The target is a PqqD family protein from a Methanophagales archaeon.

Target sequence: MAEVINKKGELAKNQDGTVVLVNEKEQAFQADEPIIAIWQMCDGTRTKEDISTIVIEQTSMTTEDAEKLVSDIIGKLKEVELVT

Starting nanobody binder, numbered sequentially along the chain: QVQLVESGGGLVQAGGSLRLSCAASGFTSLPIYVHWYRQAPGKEREWVAAIGVLLGTTHYADSVKGRFTISRDNAKNTVYLQMNSLKPEDTAVYYCNVRAYDANLRRYSYWGQGTQVTVSS

Predicted starting complex, target first:
């Protein structure tokens, strides 16, 4: 069974108004719209597969492209400890 | 080919209402937000509102909060901007903008042609 994904950290703004994600080690990462959106979907109720399904349903992306994009974003978020 | 087509602009008296539409087609990449911008004569283009495609989250500029409502009809792939309590300072060309991302997170920006909104006193 695939496990649900839990986001960690916080959404914050720098003094110049840029949006960042801050992990529990207080490291800040500038993130563009898709990274922030996928991170916000990781609310402890969705697996990676659930997130990919929403992307496929809500956009014109192919299944292959949506699965690659979601997997790549989740991997980056895990790498910087913004999800579990 | 990607197309964004705005409609619904016109001439309206102050205090009136208009509903703008942005119809999107031809995307093969991931649009995360649909944005509305406006540009009045002699001014810089200014951000107005946005709606997130995936969760429907809405955001507004302070100047329009409480008066404008952004929404999306997923079945029609169309975003609406309901503009109530219009003021002369809302007079502008309104543009729909989408930032789309491919599977490698490369960003592309697309703009519609704009629709004129004129609010008379």
């Amino acid at each position: 069974m695939a496990e649900v994904i839990n986001k960690k950290g916080e959404l914050a703004k720098n003094q110049d108004g840029t949006v960042v994600l801050v992990n529990e080690k207080e490291q800040a990462f500038q993130a563009d719209e898709p990274i922030i959106a996928i991170w916000q979907m990781c609310d402890g109720t969705r697996t990676k597969e659930d997130i990919s399904t929403i992307v496929i349903e809500q956009t014109s992306m192919t299944t292959e492209d949506a699965e690659k994009l979601v997997s790549d974003i989740i991997g980056k978020l895990k790498e910087v400890e913004l999800v579990t | 080919q990607v197309q964004l087509v705005e409609s619904g602009g016109g001439l309206v008296q102050a205090g009136g209402s208009l509903r703008l539409s942005c119809a999107a087609s031809g995307f093969t990449s991931l649009p995360i937000y649909v944005h509305w911008y406006r540009q009045a004569p002699g001014k810089e283009r200014e951000w107005v509102a946005a709606i997130g495609v995936l969760l429907g989250t809405t955001h507004y500029a302070d100047s329009v909060k409480g008066r404008f409502t952004i929404s999306r009809d997923n079945a029609k792939n169309t975003v609406y901007l309901q503009m109530n309590s219009l003021k002369p300072e809302d007079t502008a060309v309104y543009y729909c903008n989408v930032r789309a991302y491919d599977a490698n997170l490369r960003r592309y920006s697309y703009w519609g042609q704009g629709t004129q909104v004129t609010v008379s006193s």

Every gain, loss or tie described here is a computed estimate, as is every structure; none has been measured.

## Positions 55 and 101

The binder's Leu55, in CDR2, rests against target Met41. Its Tyr101, in CDR3, hydrogen-bonds to target Asp32 and Glu33 and lies against both and Pro34. Are Leu55→Glu and Tyr101→Ile likely to hurt the interaction?

No, they are predicted to help, and this candidate becomes the parent, the design on which further substitutions are made. Ile101 gives up the hydrogen bonds and sits against target Pro34 and Leu69, while Glu55 only grazes Gln40 and Met41. The binder's CDR1 trades some packing for backbone hydrogen bonds to target Thr59. A nonpolar side chain may suit the Pro34–Leu69 surface, though neither substitution can be credited alone.

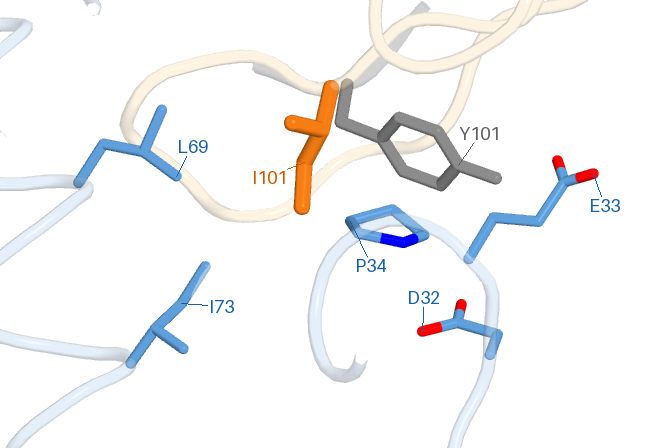
Tyr101→Ile near target Asp32, Glu33, Pro34 and Leu69, with the old side chain gray, the new one orange and target residues blue. Only one of the repeated predictions is pictured each time, with dashes for its possible hydrogen bonds; a bond that most other predictions lack is treated as absent in the text.

## Positions 32 and 55

In CDR1, the binder's Ile32 contacts target Glu33, Pro34 and Ala37, while its Glu55 skims Gln40 and Met41. Would Ile32→Asn with Glu55→Leu be a step backward?

Yes, predicted binding worsens sharply, and no reliable complex emerges. Since the starting design accommodated Leu55, suspicion falls on Asn32, a polar amide facing a largely nonpolar patch.

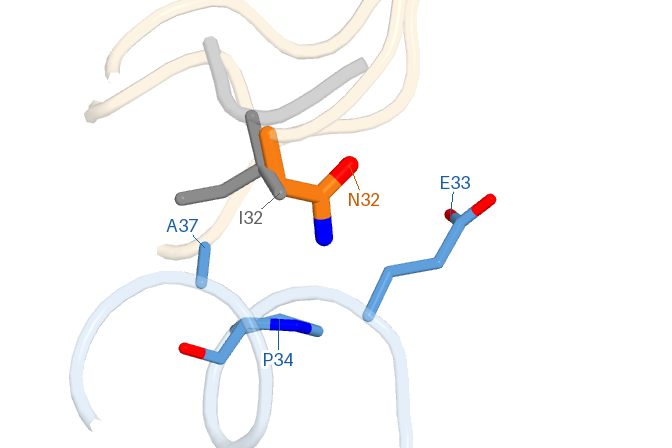
Ile32→Asn beside target Glu33, Pro34 and Ala37, with the candidate laid onto the parent's pose.

## Position 54

The binder's Leu54, in CDR2, leans on target Met41. How does Leu54→Ile affect recognition of the target?

Predicted recognition suffers badly, leaving the binder's placement uncertain. The two residues are equally nonpolar, so shape is the likely issue: isoleucine branches closer to the backbone and may not fit the same space.

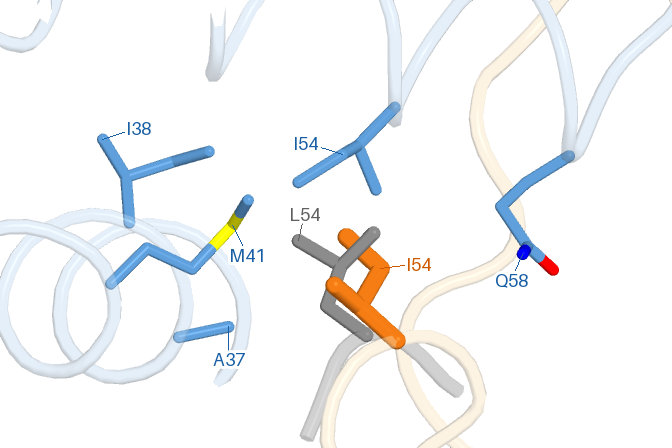
Leu54→Ile among target Ala37, Ile38, Met41, Ile54 and Gln58.

## Positions 29 and 107

The backbone of binder Ser29 hydrogen-bonds to target Thr59, and binder Arg107 forms a salt bridge with target Asp32. Is Ser29→Pro with Arg107→Phe an upgrade over the parent?

No, it is a large predicted downgrade, with no dependable binding arrangement. Proline restricts the backbone and lacks an amide hydrogen, while phenylalanine cannot form a salt bridge. Either could be responsible.

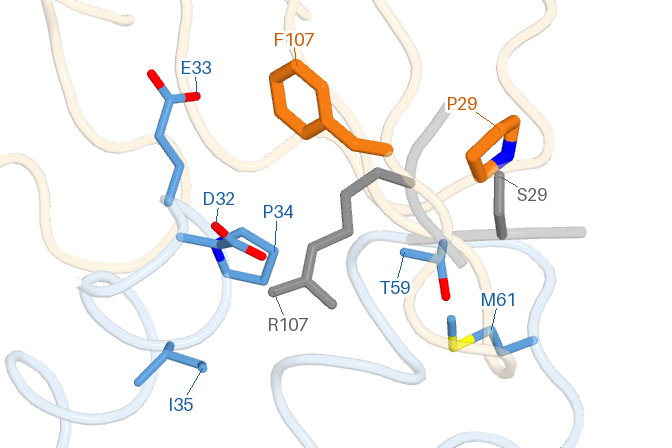
Arg107→Phe and Ser29→Pro, with target Asp32, Glu33, Thr59 and Met61.

## Position 28

The binder's Thr28, in CDR1, only brushes target Thr59 and Met61. Does Thr28→Leu leave affinity intact?

No, predicted affinity drops steeply, and the complex cannot be modelled with confidence. Such light contacts do not explain the loss, though threonine may help shape the loop.

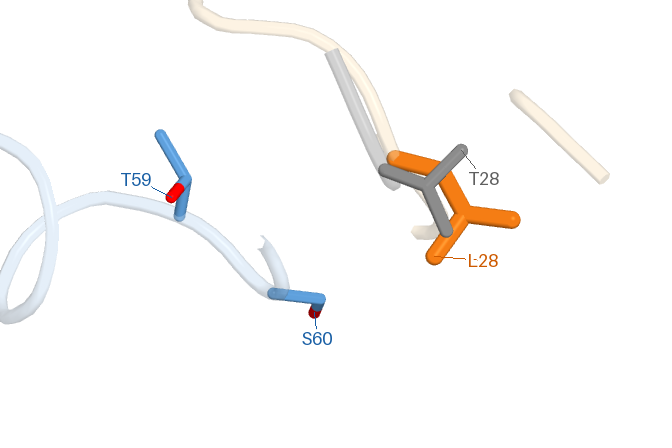
Thr28→Leu near target Thr59 and Ser60.

## Positions 32 and 99

Binder Ile32 lies against target Glu33, Pro34 and Ala37, and binder Arg99, in CDR3, forms a salt bridge with that same glutamate. Are Ile32→Met and Arg99→Phe likely to hurt the interaction?

Yes, they are predicted to hurt it greatly, and no trustworthy pose results. Phenylalanine would deprive target Glu33 of its positive partner, and flexible methionine may fit less snugly than isoleucine. The two effects cannot be separated.

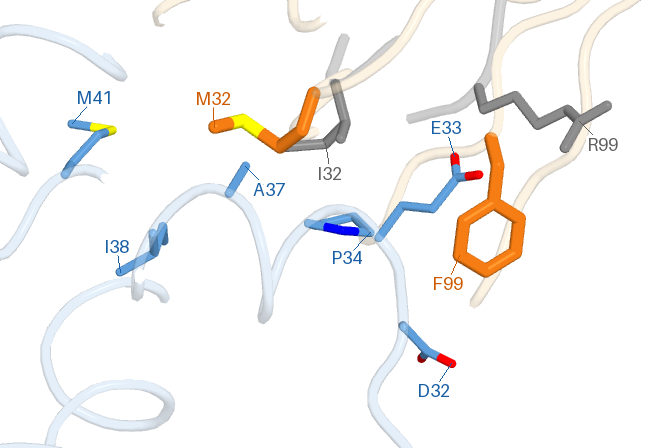
Ile32→Met and Arg99→Phe around target Glu33, Pro34 and Ala37.

## Position 104

In the parent, the binder's Asn104, in CDR3, makes only glancing contact with target Lys68. Would Asn104→Asp be a step backward?

No, in the prediction it is more like standing still, and the parent keeps Asn104. The aspartate does form a salt bridge with Lys68. Perhaps the pairing only just repays the cost of drawing two charges away from water.

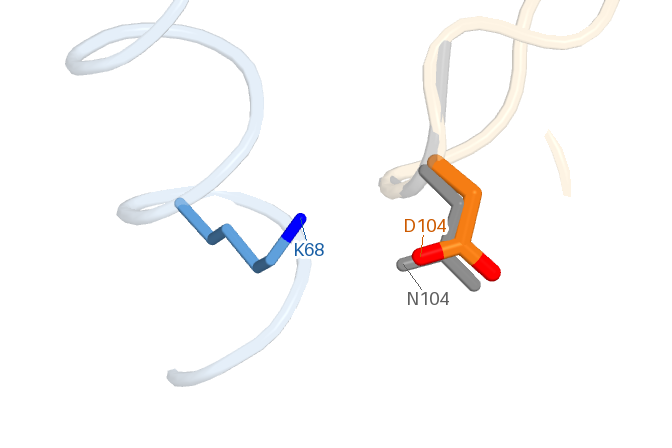
Asn104→Asp next to target Lys68.

## Positions 33 and 54

Binder Tyr33 rests on target Glu33, and binder Leu54 on target Met41. What do Tyr33→His and Leu54→Arg do to recognition?

Recognition is expected to suffer severely, and the binder finds no convincing position. Arginine brings a long, charged side chain to a site that did not tolerate even isoleucine, although the smaller histidine ring may also contribute.

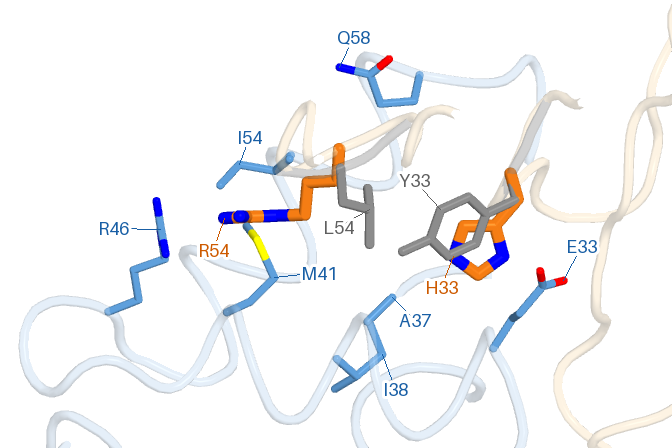
Leu54→Arg and Tyr33→His near target Glu33, Met41 and Arg46, with the candidate laid onto the parent's pose.

## Position 55

The binder's Glu55 has little contact with target Gln40 and Met41. Is Glu55→Ile an upgrade over the parent?

Yes, it is a large predicted upgrade, and this candidate becomes the parent, carrying Ile55 and Ile101. Ile55 settles against both target residues, probably because a nonpolar side chain covers methionine better than a carboxylate does. Elsewhere, the backbone hydrogen bond of binder Phe27 moves from target Thr59 to Ser60, and binder Ile32 loses touch with target Ala37.

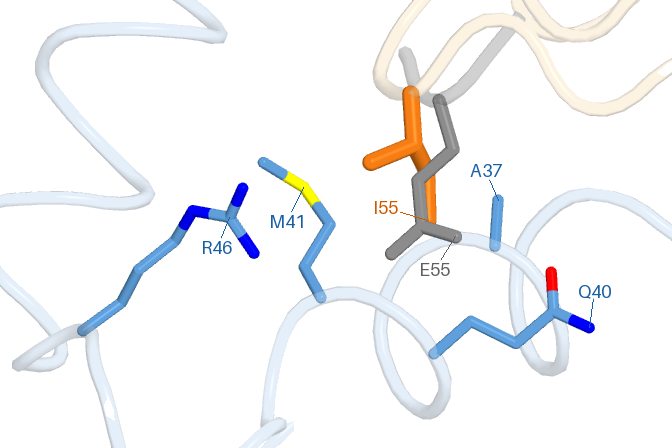
Glu55→Ile beside target Ala37, Gln40, Met41 and Arg46.

## Positions 30 and 33

Binder Leu30, in CDR1, nestles among target Val55, Gln58, Thr59 and Leu69, while binder Tyr33 contacts target Glu33. Do Leu30→Tyr and Tyr33→Asp leave affinity intact?

No, computed affinity falls a long way. Tyr30 lies against target Met61 and Asp65 instead, hydrogen-bonding to the latter, and binder Asp33 puts a negative charge close to target Glu33. Binder Phe27, Ser29 and His35 lose their hydrogen bonds to target Ser60, Thr59 and Glu33, respectively. Poor fit and charge repulsion probably outweigh the few contacts gained.

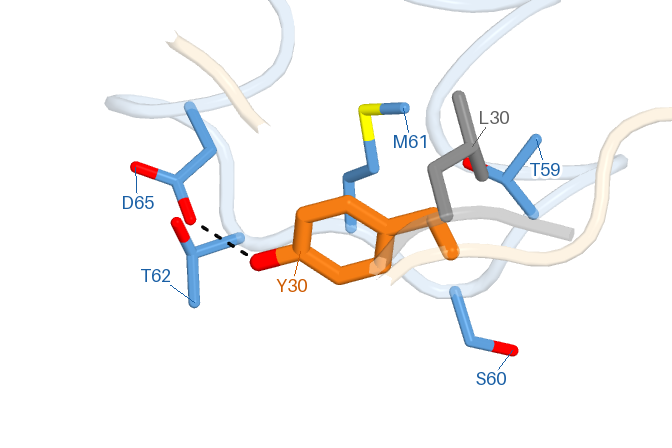
Leu30→Tyr near target Thr59, Met61 and Asp65, with the parent laid onto the new pose.

## Positions 33 and 99

Two binder residues meet target Glu33 here, Tyr33 by packing and Arg99 through a salt bridge. Are Tyr33→Phe and Arg99→Leu likely to hurt the interaction?

Yes, the predicted harm is large, and the docking becomes unreliable. Phenylalanine keeps the ring, so the lost positive charge is the likelier cause, though the missing hydroxyl could also matter.

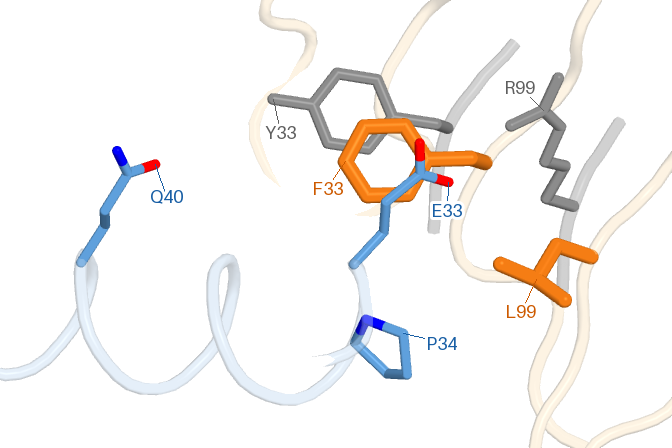
Tyr33→Phe and Arg99→Leu around target Glu33, Pro34 and Gln40.

## Position 102

The binder's Asp102, in CDR3, scarcely reaches target Met61 and Leu69. Would Asp102→Glu be a step backward?

Yes, modelled binding worsens greatly, with no well-defined complex. The charge is unchanged and the contacts offer no explanation. The shorter side chain may support the loop's conformation.

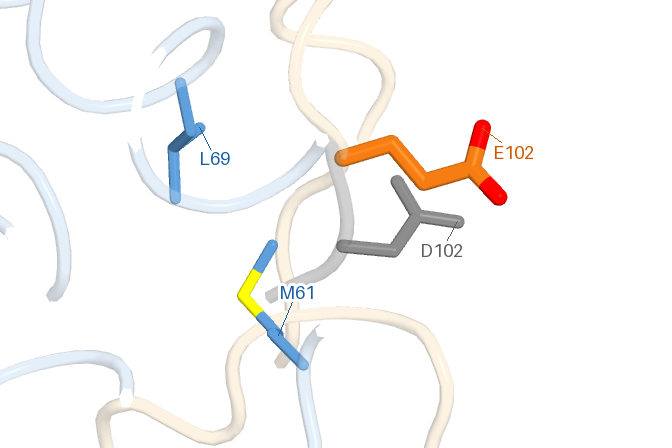
Asp102→Glu near target Met61 and Leu69.

## Positions 33 and 99 again

The parent still has Tyr33 against target Glu33 and Arg99 paired with its charge. How do Tyr33→Asn and Arg99→Tyr affect recognition?

Predicted recognition suffers heavily. Binder Asn33 touches and hydrogen-bonds to target Glu33, Tyr99 lies against target Glu33 and Pro34, and binder Ile32 regains target Ala37. These neutral contacts apparently cannot replace the salt bridge and the original tyrosine ring.

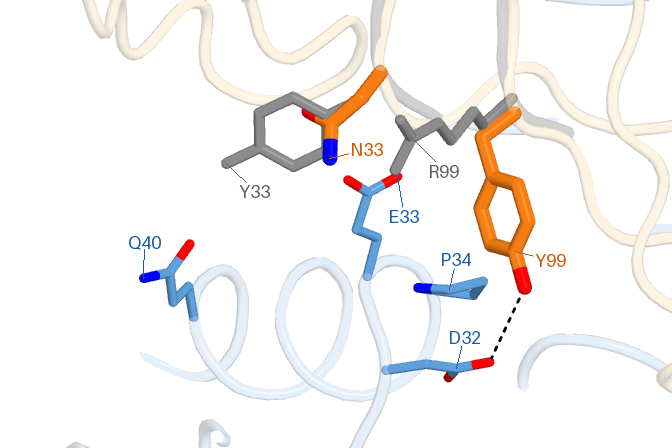
Arg99→Tyr and Tyr33→Asn around target Asp32, Glu33 and Pro34.

## Positions 30 and 32

Binder Leu30 contacts target Val55, Gln58, Thr59 and Leu69, and binder Ile32 covers target Glu33 and Pro34. Is Leu30→Met with Ile32→Phe an upgrade?

No, it is a steep predicted downgrade. Met30 reaches target Ile38, Val55 and Leu69 but leaves Gln58 and Thr59, while Phe32 keeps its predecessor's partners. Binder Phe27, Ser29 and His35 again lose their hydrogen bonds, suggesting that the longer or bulkier side chains displace CDR1.

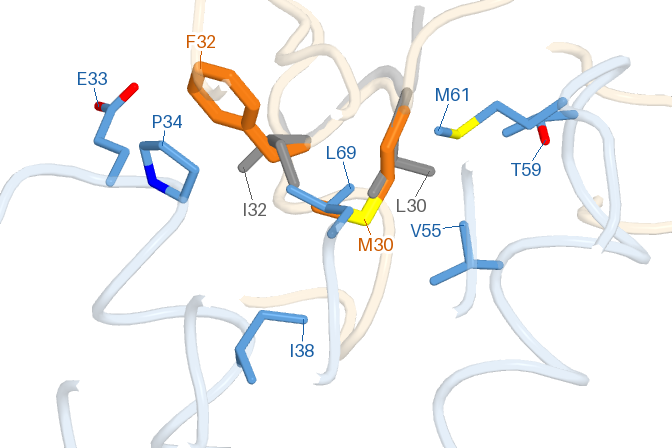
Leu30→Met and Ile32→Phe among target Glu33, Pro34, Ile38, Val55 and Leu69.

## Position 107

The binder's Arg107, in CDR3, forms a salt bridge with target Asp32. Does Arg107→Glu leave affinity intact?

No, predicted affinity drops sharply, and no credible pose remains. Reversing the charge presumably turns attraction into repulsion. Together with the earlier phenylalanine candidate, this points to a need for positive charge here.

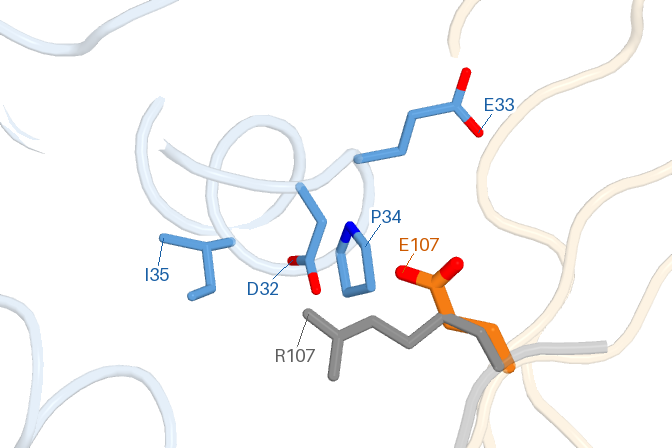
Arg107→Glu near target Asp32, Glu33, Pro34 and Ile35.

## Position 30

Binder Leu30 occupies the space between target Val55, Gln58, Thr59 and Leu69. Is Leu30→Phe likely to hurt the interaction?

Yes, it is predicted to hurt considerably, and the binder's position becomes doubtful. The ring is probably too bulky. With the tyrosine and methionine candidates, this suggests that the site selects for leucine's shape as well as its nonpolar character.

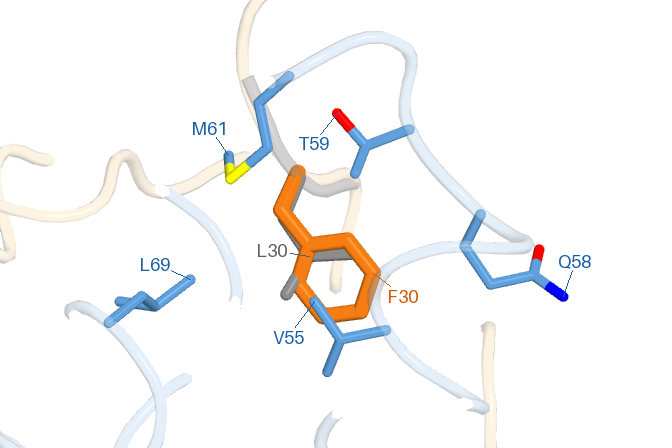
Leu30→Phe among target Val55, Gln58, Thr59, Met61 and Leu69, with the candidate laid onto the parent's pose.

## The resulting design

The best design differs from the start by Leu55→Ile and Tyr101→Ile. It is predicted to bind far better, with a confidently modelled interface.

Final sequence: QVQLVESGGGLVQAGGSLRLSCAASGFTSLPIYVHWYRQAPGKEREWVAAIGVLIGTTHYADSVKGRFTISRDNAKNTVYLQMNSLKPEDTAVYYCNVRAIDANLRRYSYWGQGTQVTVSS

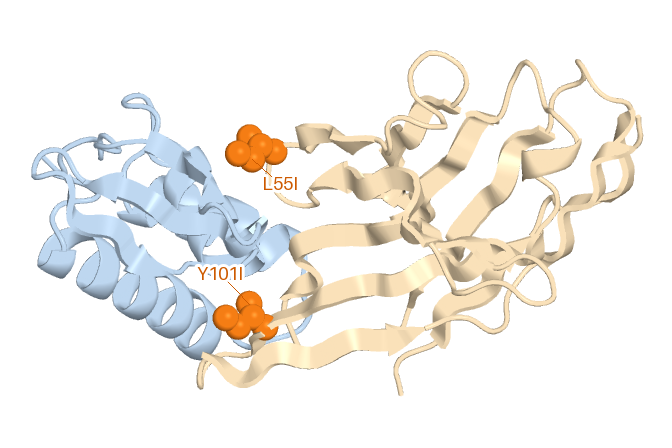
The final complex, with the target pale blue, the binder pale orange and the side chains that differ from the start as orange spheres.

## What the target wants

The predictions favor closely fitting aliphatic side chains on the binder: Leu30 against target Val55 and Leu69, Ile32 against Pro34, Leu54 and Ile55 against Met41, and Ile101 against Pro34 and Leu69. They also favor positive charge opposite the target's acidic pair, with binder Arg107 meeting Asp32 and Arg99 meeting Glu33, supported by binder Tyr33 and His35. The evidence for binder positions 32, 33, 99 and 101 comes only from paired substitutions.

Better-scoring designs also keep CDR1's backbone hydrogen bonds to the target's Thr59–Ser60 loop, whereas an added salt bridge to target Lys68 brings no clear gain. The predictions argue against aromatic bulk at binder position 30, glutamate at 55 and acidic residues facing target Asp32 or Glu33. They also discourage replacing binder Thr28, Leu54 or Asp102, where even a light contact or a conservative substitution is no guarantee of tolerance.